Side-chain edits in a nanobody against a bacterial rubredoxin-like protein

The target is a rubredoxin-like domain-containing protein from bacteria.

Target sequence: MDNKFRCKVCGYNYGDYVWGEDGKTPSFEICPCCGTTFGHEDVTIEGIQKKRRDWISGGGKWFVEKERPSNWTMEKQLNEAGIEI

Starting nanobody, numbered sequentially along the chain: QVQLVESGGGLVQPGGSLRLSCAASGSVSSDSAMGWYRQAPGKQRELVAHIISDGRTFYADSVKGRFTISRDNAKNTVYLQMNSLKPEDTAVYYCNERVILVTREQRRNREKYQSWGQGTQVTVSS

The predicted pose of the binder on its target:
């Protein structure tokens, strides 16, 4: 699976490049899951980790609730993305 | 729709400076984002710098520490201060404005939610 389509913070499969084909050009779009703006909260490892901690401690709430799949869990998504917490 | 008018391009020697301006008019959203892209002959258009309405910025690695983007929200104008210019910075610089996309329908139609200027030439040559 191409990690270039996944939000670096929450592992959501955005379905399109989040940081461009080159991995260096953020789209500046918003992850509907964790609310990360690609190119802002996810620029550094420290920023990614901070946003993830805040999102997890807040219960993994969706930024756009209507886009959450019905059988979704935070744990399953993080595991599919290879994100260890 | 938003109209973007760039200015400030020109010819400058290596090590020199230029300041680009981009004035946005029309149906400008207060939550819009603005940025500068550039395209050299035979190359793809690339991001240079980006700024959102709250002042947060992003810079391409190739320009960090040399270029500064800033925004005057009252004038809907974005500026690019370019210092320590190199021949590699030679390109047509384009201003971009885009609406923040929050719905699936907007993302499906993202091209409709952004505008481009006509470009201003920057040439860095001795």
């Amino acid at each position: 699976m191409d990690n270039k389509f996944r939000c670096k913070v929450c592992g959501y499969n955005y379905g399109d490049y989040v940081w461009g084909e080159d991995g260096k050009t953020p789209s500046f779009e918003i992850c509907p899951c964790c609310g990360t703006t690609f190119g802002h909260e996810d620029v550094t490892i420290e920023g990614i980790q901070k946003k993830r901690r805040d999102w997890i401690s807040g219960g993994g709430k969706w930024f756009v609730e209507k886009e959450r799949p019905s059988n979704w869990t935070m744990e399953k998504q993080l595991n599919e993305a290879g994100i260890e917490i | 729709q938003v109209q973007l008018v760039e200015s400030g391009g020109g010819l400058v020697q290596p090590g020199g400076s230029l300041r680009l301006s981009c004035a946005a008019s029309g149906s400008v959203s207060s939550d819009s984002a603005m940025g500068w892209y550039r395209q050299a002959p035979g190359k793809q258009r690339e991001l240079v710098a980006h700024i959102i309405s709250d002042g947060r910025t992003f810079y391409a690695d190739s320009v960090k520490g040399r270029f500064t983007i800033s925004r005057d929200n009252a004038k809907n104008t974005v500026y690019l201060q370019m210092n320590s210019l190199k021949p590699e910075d030679t390109a047509v610089y384009y201003c971009n404005e885009r609406v923040i996309l929050v719905t699936r329908e907007q993302r499906r139609n993202r091209e409709k939610y952004q505008s481009w200027g006509q470009g201003t030439q920057v040439t860095v040559s001795s």

All structures and outcomes here are computed by a model rather than measured.

1. The nanobody receives phenylalanine in place of Arg98 and glutamate in place of Arg107, both in CDR3. Predicted binding is far weaker than for the starting design, which remains the baseline. Arg98 hydrogen-bonds to the backbone of target Ser27, while Arg107 lies against target Tyr14 and forms a salt bridge with Glu67. The variant cannot be placed reliably, perhaps because it gives up these polar links.

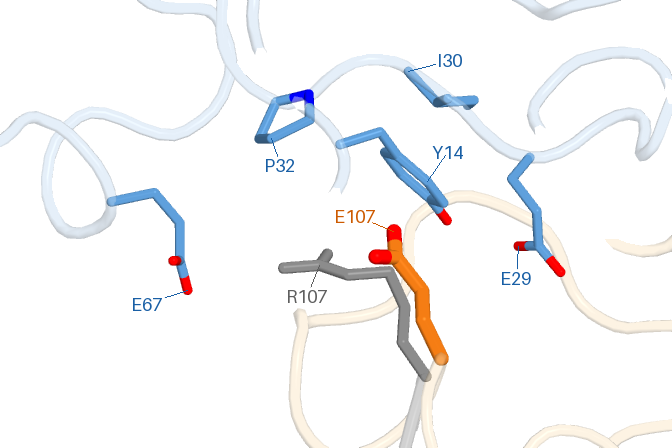
Glutamate (orange) in place of Arg107 (gray), with target Tyr14, Glu29 and Glu67 in blue. The close-ups each come from a single predicted structure, whose polar contacts are dashed; the description keeps to bonds found in a majority of the models.

2. With valine in place of Ile52 and tyrosine in place of Phe58, both in CDR2, predicted affinity is lower. Valine still meets target His40. Tyrosine keeps target Trp19, Pro26 and Phe28 but loses Gly39 and Val43, so its hydroxyl may suit this largely nonpolar patch poorly.

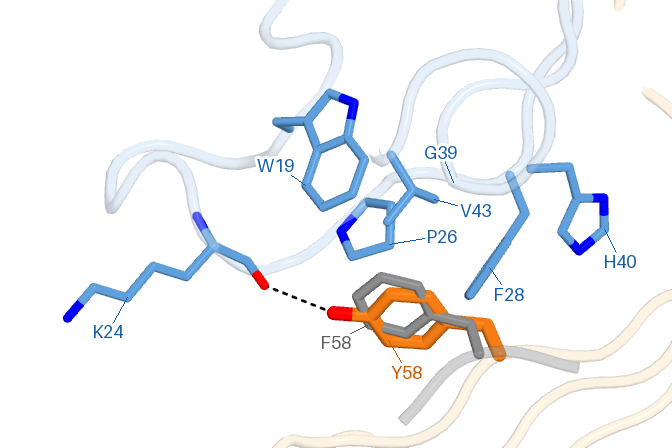
Tyrosine in place of Phe58, with target Trp19, Pro26, Phe28 and Val43.

3. Glutamine in place of Phe58 and lysine in place of Arg107 make the nanobody much less likely to bind, by the model. No dependable complex emerges. Lysine preserves the charge, but polar glutamine is probably a poor substitute for a ring resting among the target's aromatic residues.

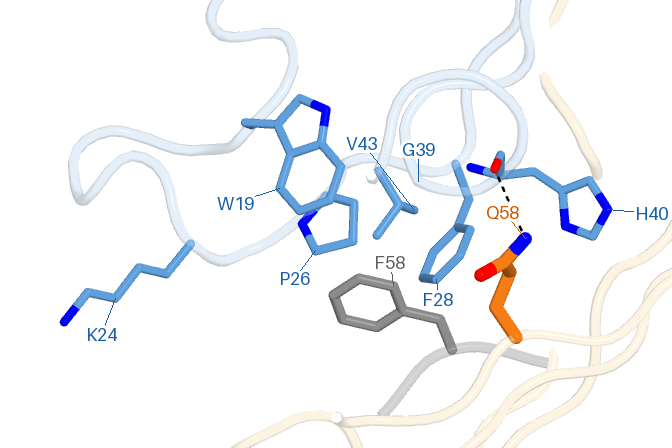
Glutamine in place of Phe58, with target Trp19, Pro26 and Phe28.

4. This trial puts phenylalanine in place of His50 in CDR2 and asparagine in place of Leu101 in CDR3. Computed binding goes down sharply. The original residues sit against target Phe28 and Glu29, respectively. The variant's placement is too uncertain to show which edit matters.

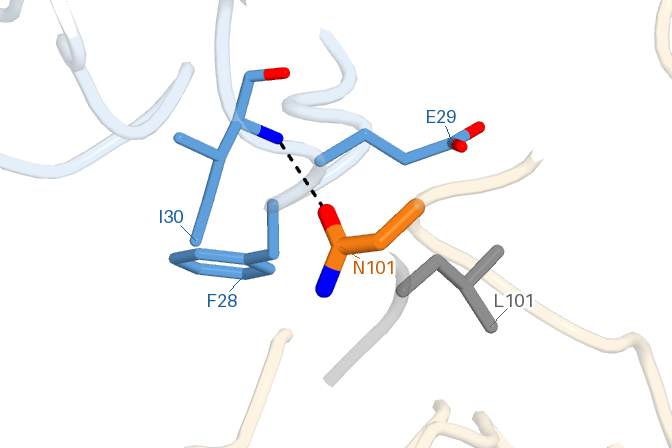
Asparagine in place of Leu101, with target Phe28, Glu29 and Ile30.

5. With valine in place of Arg104 and methionine in place of Arg110, the design comes out far behind in the prediction. In the baseline, Arg104 touches target Glu67, and Arg110 forms salt bridges with target Asp16 and Glu29. The model finds no convincing arrangement, plausibly because CDR3 loses positive charge facing an acidic surface.

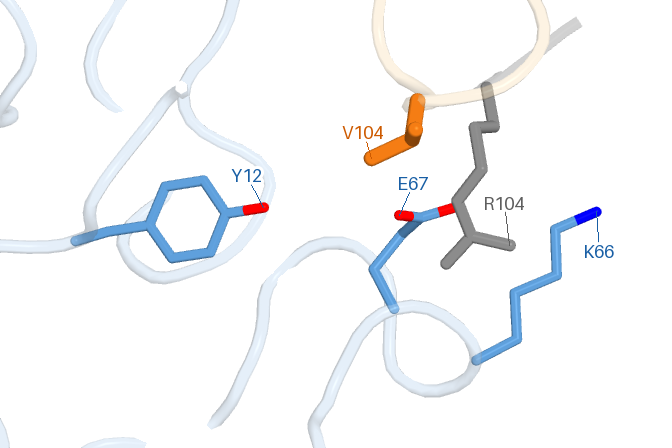
Valine in place of Arg104, with target Tyr12, Lys66 and Glu67.

6. Phenylalanine in place of Arg56, in CDR2, makes predicted binding stronger. A salt bridge to target Glu41 gives way to packing against His40 and Val43, suggesting that this spot rewards a ring more than a charge. Elsewhere, binder Leu101 gains a backbone hydrogen bond with target Ile30, and binder Val102 reaches target Phe63. This design becomes the baseline.

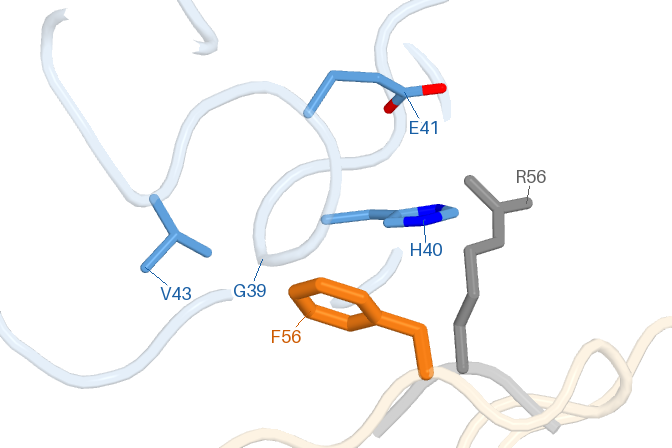
Phenylalanine in place of Arg56, with target His40, Glu41 and Val43.

7. With asparagine in place of Asp54 and arginine in place of Phe56, computed binding goes down. Position 54 loses its faint contact with target His40, and arginine meets His40 but not Val43. The CDR3 contacts gained in trial 6 also vanish, consistent with the ring helping to seat the nanobody.

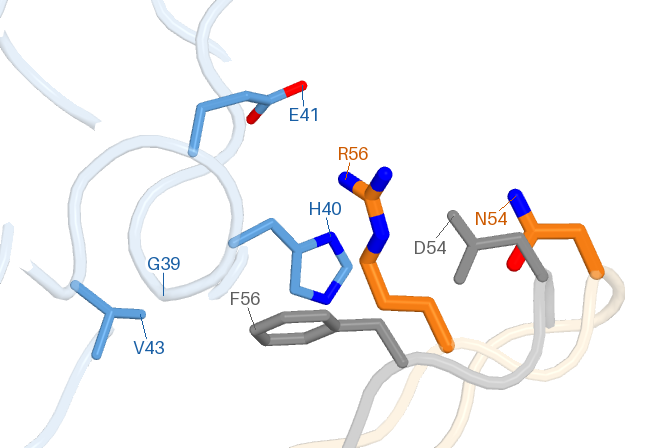
Arginine in place of Phe56 and asparagine in place of Asp54, with target His40, Glu41 and Val43.

8. CDR3 takes asparagine in place of Ile100 and lysine in place of Arg104, and predicted affinity is higher. The new residues still touch target Ile30 and Glu67, respectively, but backbone hydrogen bonds to both are lost, as is some packing elsewhere. The contacts do not explain the gain. Both edits enter the baseline.

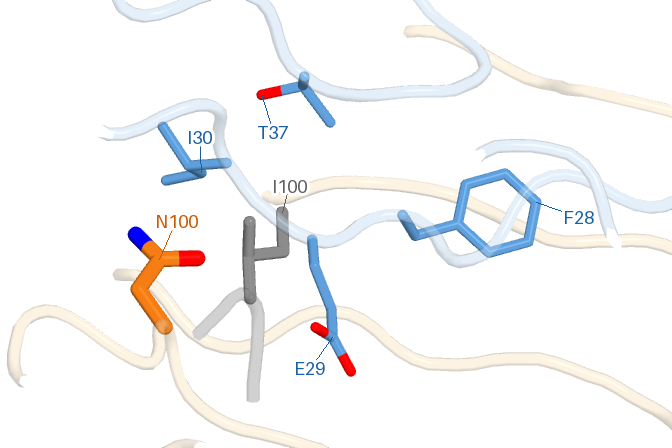
Asparagine in place of Ile100, with target Phe28, Ile30 and Thr37.

9. Threonine in place of Asp54 and valine in place of Arg110 leave predicted binding much weaker. Neither new residue holds a lasting contact. The salt bridges to target Asp16 and Glu29 disappear, along with the one from binder Arg107 to target Glu67. New contacts at binder positions 101 and 102 apparently cannot compensate.

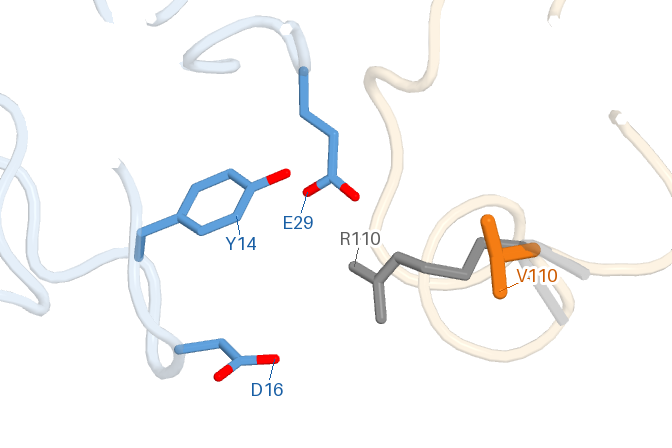
Valine in place of Arg110, with target Tyr14, Asp16 and Glu29.

10. With leucine in place of Phe56, the nanobody is less likely to bind, by the model. Leucine retains target His40 but loses Val43. Hydrophobicity alone seems insufficient here, and a broad, flat ring may fit better against the histidine.

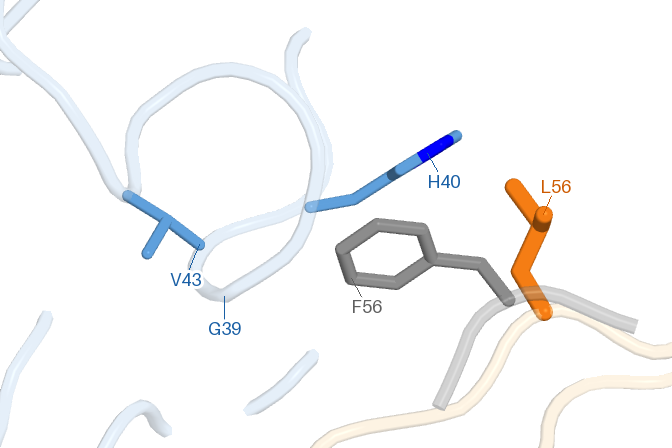
Leucine in place of Phe56, with target Gly39, His40 and Val43.

11. The edits are isoleucine in place of Phe58 and phenylalanine in place of Arg110. Predicted affinity is far lower. Isoleucine keeps most of the target's nonpolar patch, missing Val43, whereas Phe110 finds no stable partner. The lost pairing with target Asp16 and Glu29 is the likelier cause, though the trial does not isolate it.

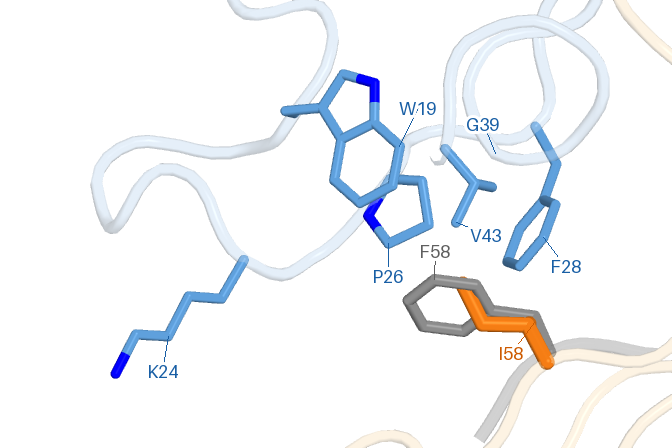
Isoleucine in place of Phe58, with target Trp19, Pro26, Phe28 and Val43.

12. With leucine in place of Val99 and isoleucine in place of Leu101, computed binding goes up. Position 99 has no consistent target contact before or after. Ile101 stays against target Glu29 and adds a backbone hydrogen bond with Ile30. Binder Val102 gains target Ile30, Pro32 and Phe63, although binder Lys104 stops packing against target Glu67. Beta-branched isoleucine may favor the extended backbone needed to pair with the target's strand. Both edits are carried forward.

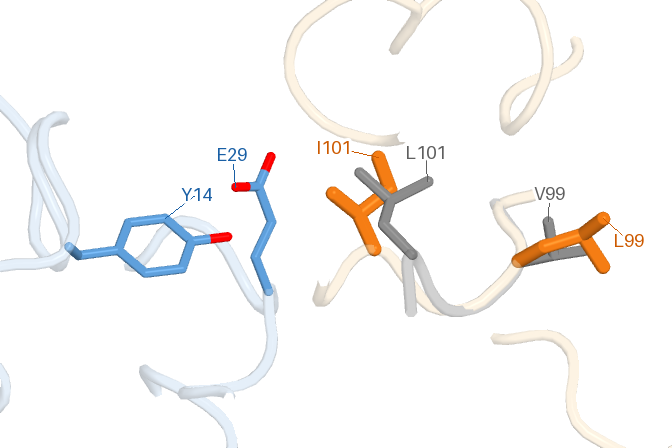
Isoleucine in place of Leu101 and leucine in place of Val99, with target Tyr14 and Glu29.

13. Leucine in place of Val102 and tyrosine in place of Arg110 put the design far behind in the prediction. Residue 102 leaves target Ile30, Pro32, Phe63 and Val64 for Glu29, and tyrosine only grazes target Asp16, without the salt bridges. The backbone bond to target Ile30 moves from binder residue 101 to 100, suggesting that the loop slips out of register.

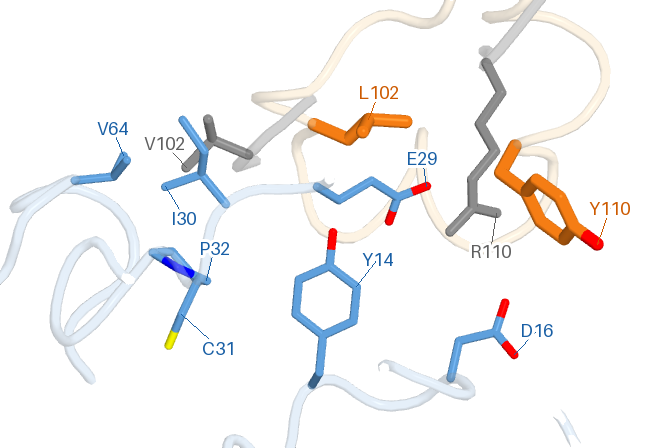
Leucine in place of Val102 and tyrosine in place of Arg110, with target Asp16, Glu29, Ile30 and Pro32.

14. With phenylalanine in place of Ile101 and proline in place of Val102, predicted binding is far weaker. Both positions disengage from the target strand and the neighboring hydrophobic patch, and binder Arg98 and Arg107 lose hydrogen bonds to the target backbone. A bulky ring beside a rigid proline may distort the loop.

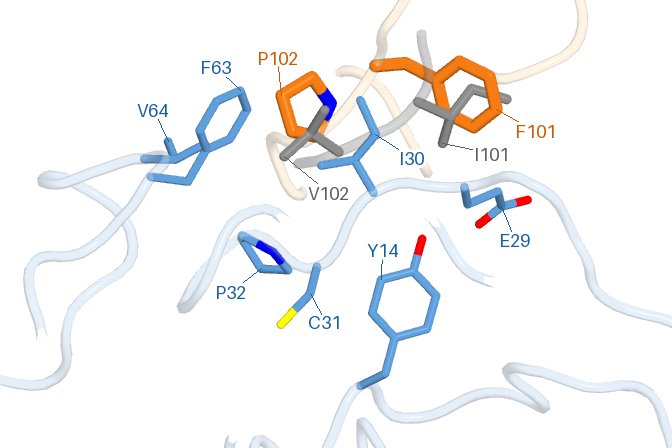
Phenylalanine in place of Ile101 and proline in place of Val102, with target Glu29, Ile30, Pro32 and Phe63.

15. Serine in place of Phe56 and leucine in place of Ile101 give much lower predicted affinity. Serine touches and hydrogen-bonds to target His40 but offers less surface than a ring. Leu101 loses the backbone bond to target Ile30, and binder Val102 sheds most of its packing. Since Leu99 is still present, this hints that Ile101 supports those contacts.

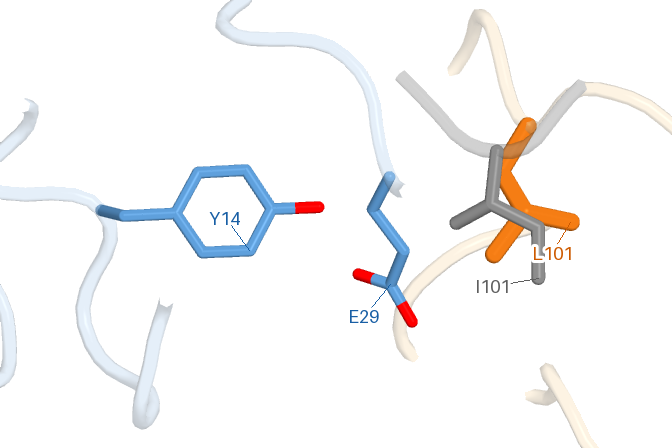
Leucine in place of Ile101, with target Tyr14 and Glu29.

16. With leucine in place of Phe58 and lysine in place of Arg107, computed binding goes down. Leucine picks up target Val43 but loses Trp19. Lysine keeps the packing and backbone bond with target Tyr14, yet loses the side-chain hydrogen bond and the Glu67 salt bridge. Arginine's broader charged group may be needed to engage both partners.

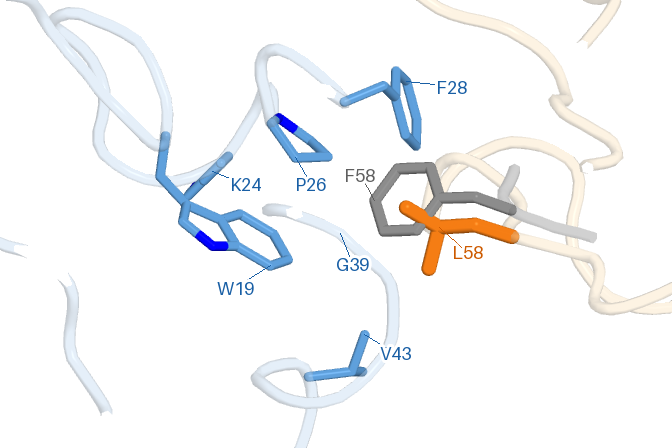
Leucine in place of Phe58, with target Trp19, Pro26, Phe28 and Val43.

17. Tyrosine in place of Phe58 and glutamate in place of Ile101 make binding far less likely, by the model. Tyrosine preserves the ring's contacts and adds target Val43. Glu101 leaves target Glu29, possibly through charge repulsion, and only brushes the hydrophobic patch. Binder Asn100 takes over the backbone bond with target Ile30, while binder Val102 loses most of its packing.

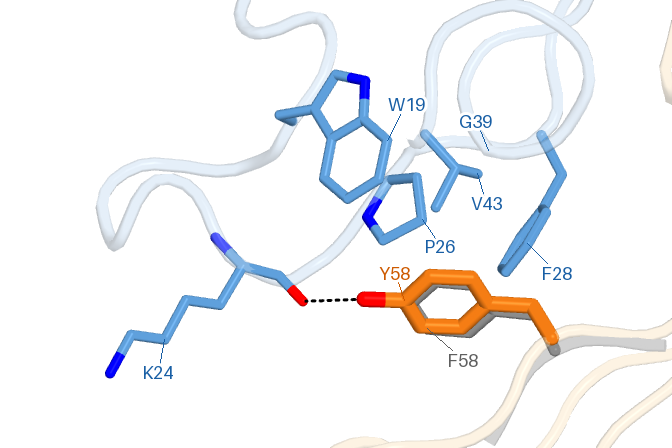
Tyrosine in place of Phe58, with target Trp19, Phe28 and Val43.

18. Glutamate in place of Asn100 leaves predicted binding essentially unchanged. Either side chain rests against target Ile30, so this position appears to tolerate a negative charge. The baseline keeps asparagine.

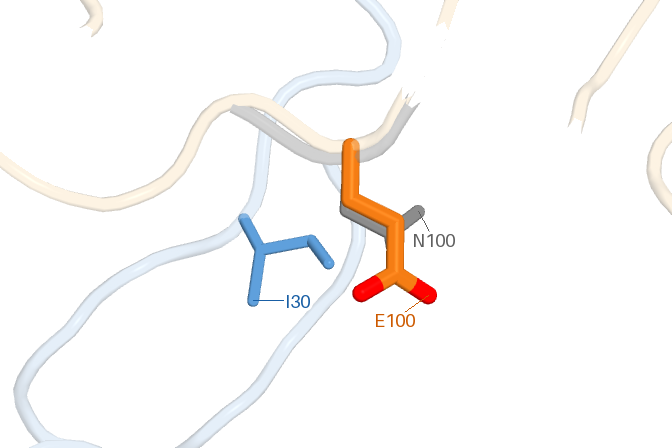
Glutamate in place of Asn100, with target Ile30.

19. With valine in place of His50 and glutamate in place of Arg107, the design comes out behind in the prediction. Valine maintains contact with target Phe28. Glutamate still touches and hydrogen-bonds to target Tyr14, but loses the bond to its backbone and the Glu67 salt bridge. It also lies near target Glu29, where repulsion is likely.

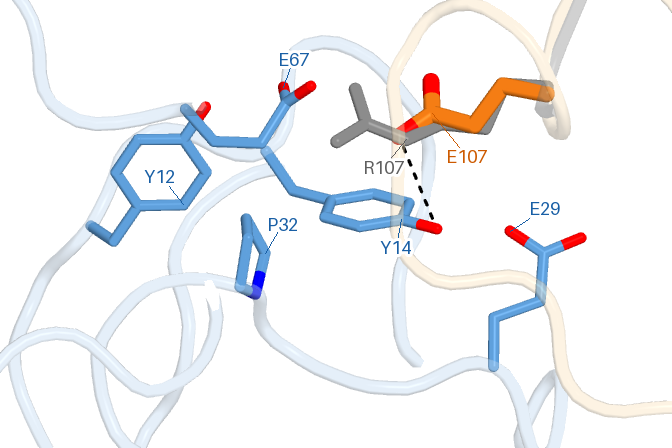
Glutamate in place of Arg107, with target Tyr14, Glu29 and Glu67.

The best design is the baseline set in trial 12, which differs from the start by Phe56, Leu99, Asn100, Ile101 and Lys104. Its predicted binding is far stronger than the starting nanobody's, and its interface is modelled with confidence.

Final sequence: QVQLVESGGGLVQPGGSLRLSCAASGSVSSDSAMGWYRQAPGKQRELVAHIISDGFTFYADSVKGRFTISRDNAKNTVYLQMNSLKPEDTAVYYCNERLNIVTKEQRRNREKYQSWGQGTQVTVSS

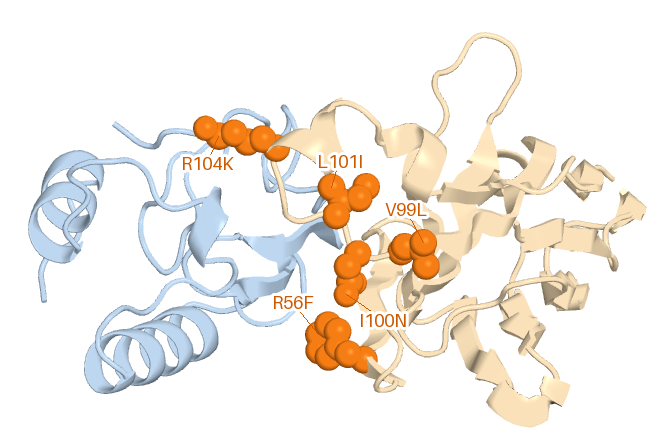
The final complex, with the target in pale blue, the binder in pale orange and the side chains that differ from the start as orange spheres.

In CDR2, the predictions favor two phenylalanines: Phe56 against target His40, and Phe58 against target Trp19, Pro26 and Phe28. Single edits support the first, while the second is tested only in paired edits. In CDR3, they favor compact, branched side chains, with Ile101 pairing its backbone with target Ile30 and Val102 covering target Ile30, Pro32, Phe63 and Val64. Arginines supply polar links: Arg98 to the backbone of target Ser27, Arg107 to target Tyr14 and Glu67, and Arg110 to target Asp16 and Glu29. Binder position 100 accepts either asparagine or glutamate.

The predictions disfavor removing either CDR2 ring, adding a hydroxyl at 58, placing an acid or an aromatic ring at 101, or putting leucine or proline at 102, though most of this evidence comes from combined edits. They also disfavor replacing those arginines, especially Arg110, since every variant lacking it falls far behind in computed binding.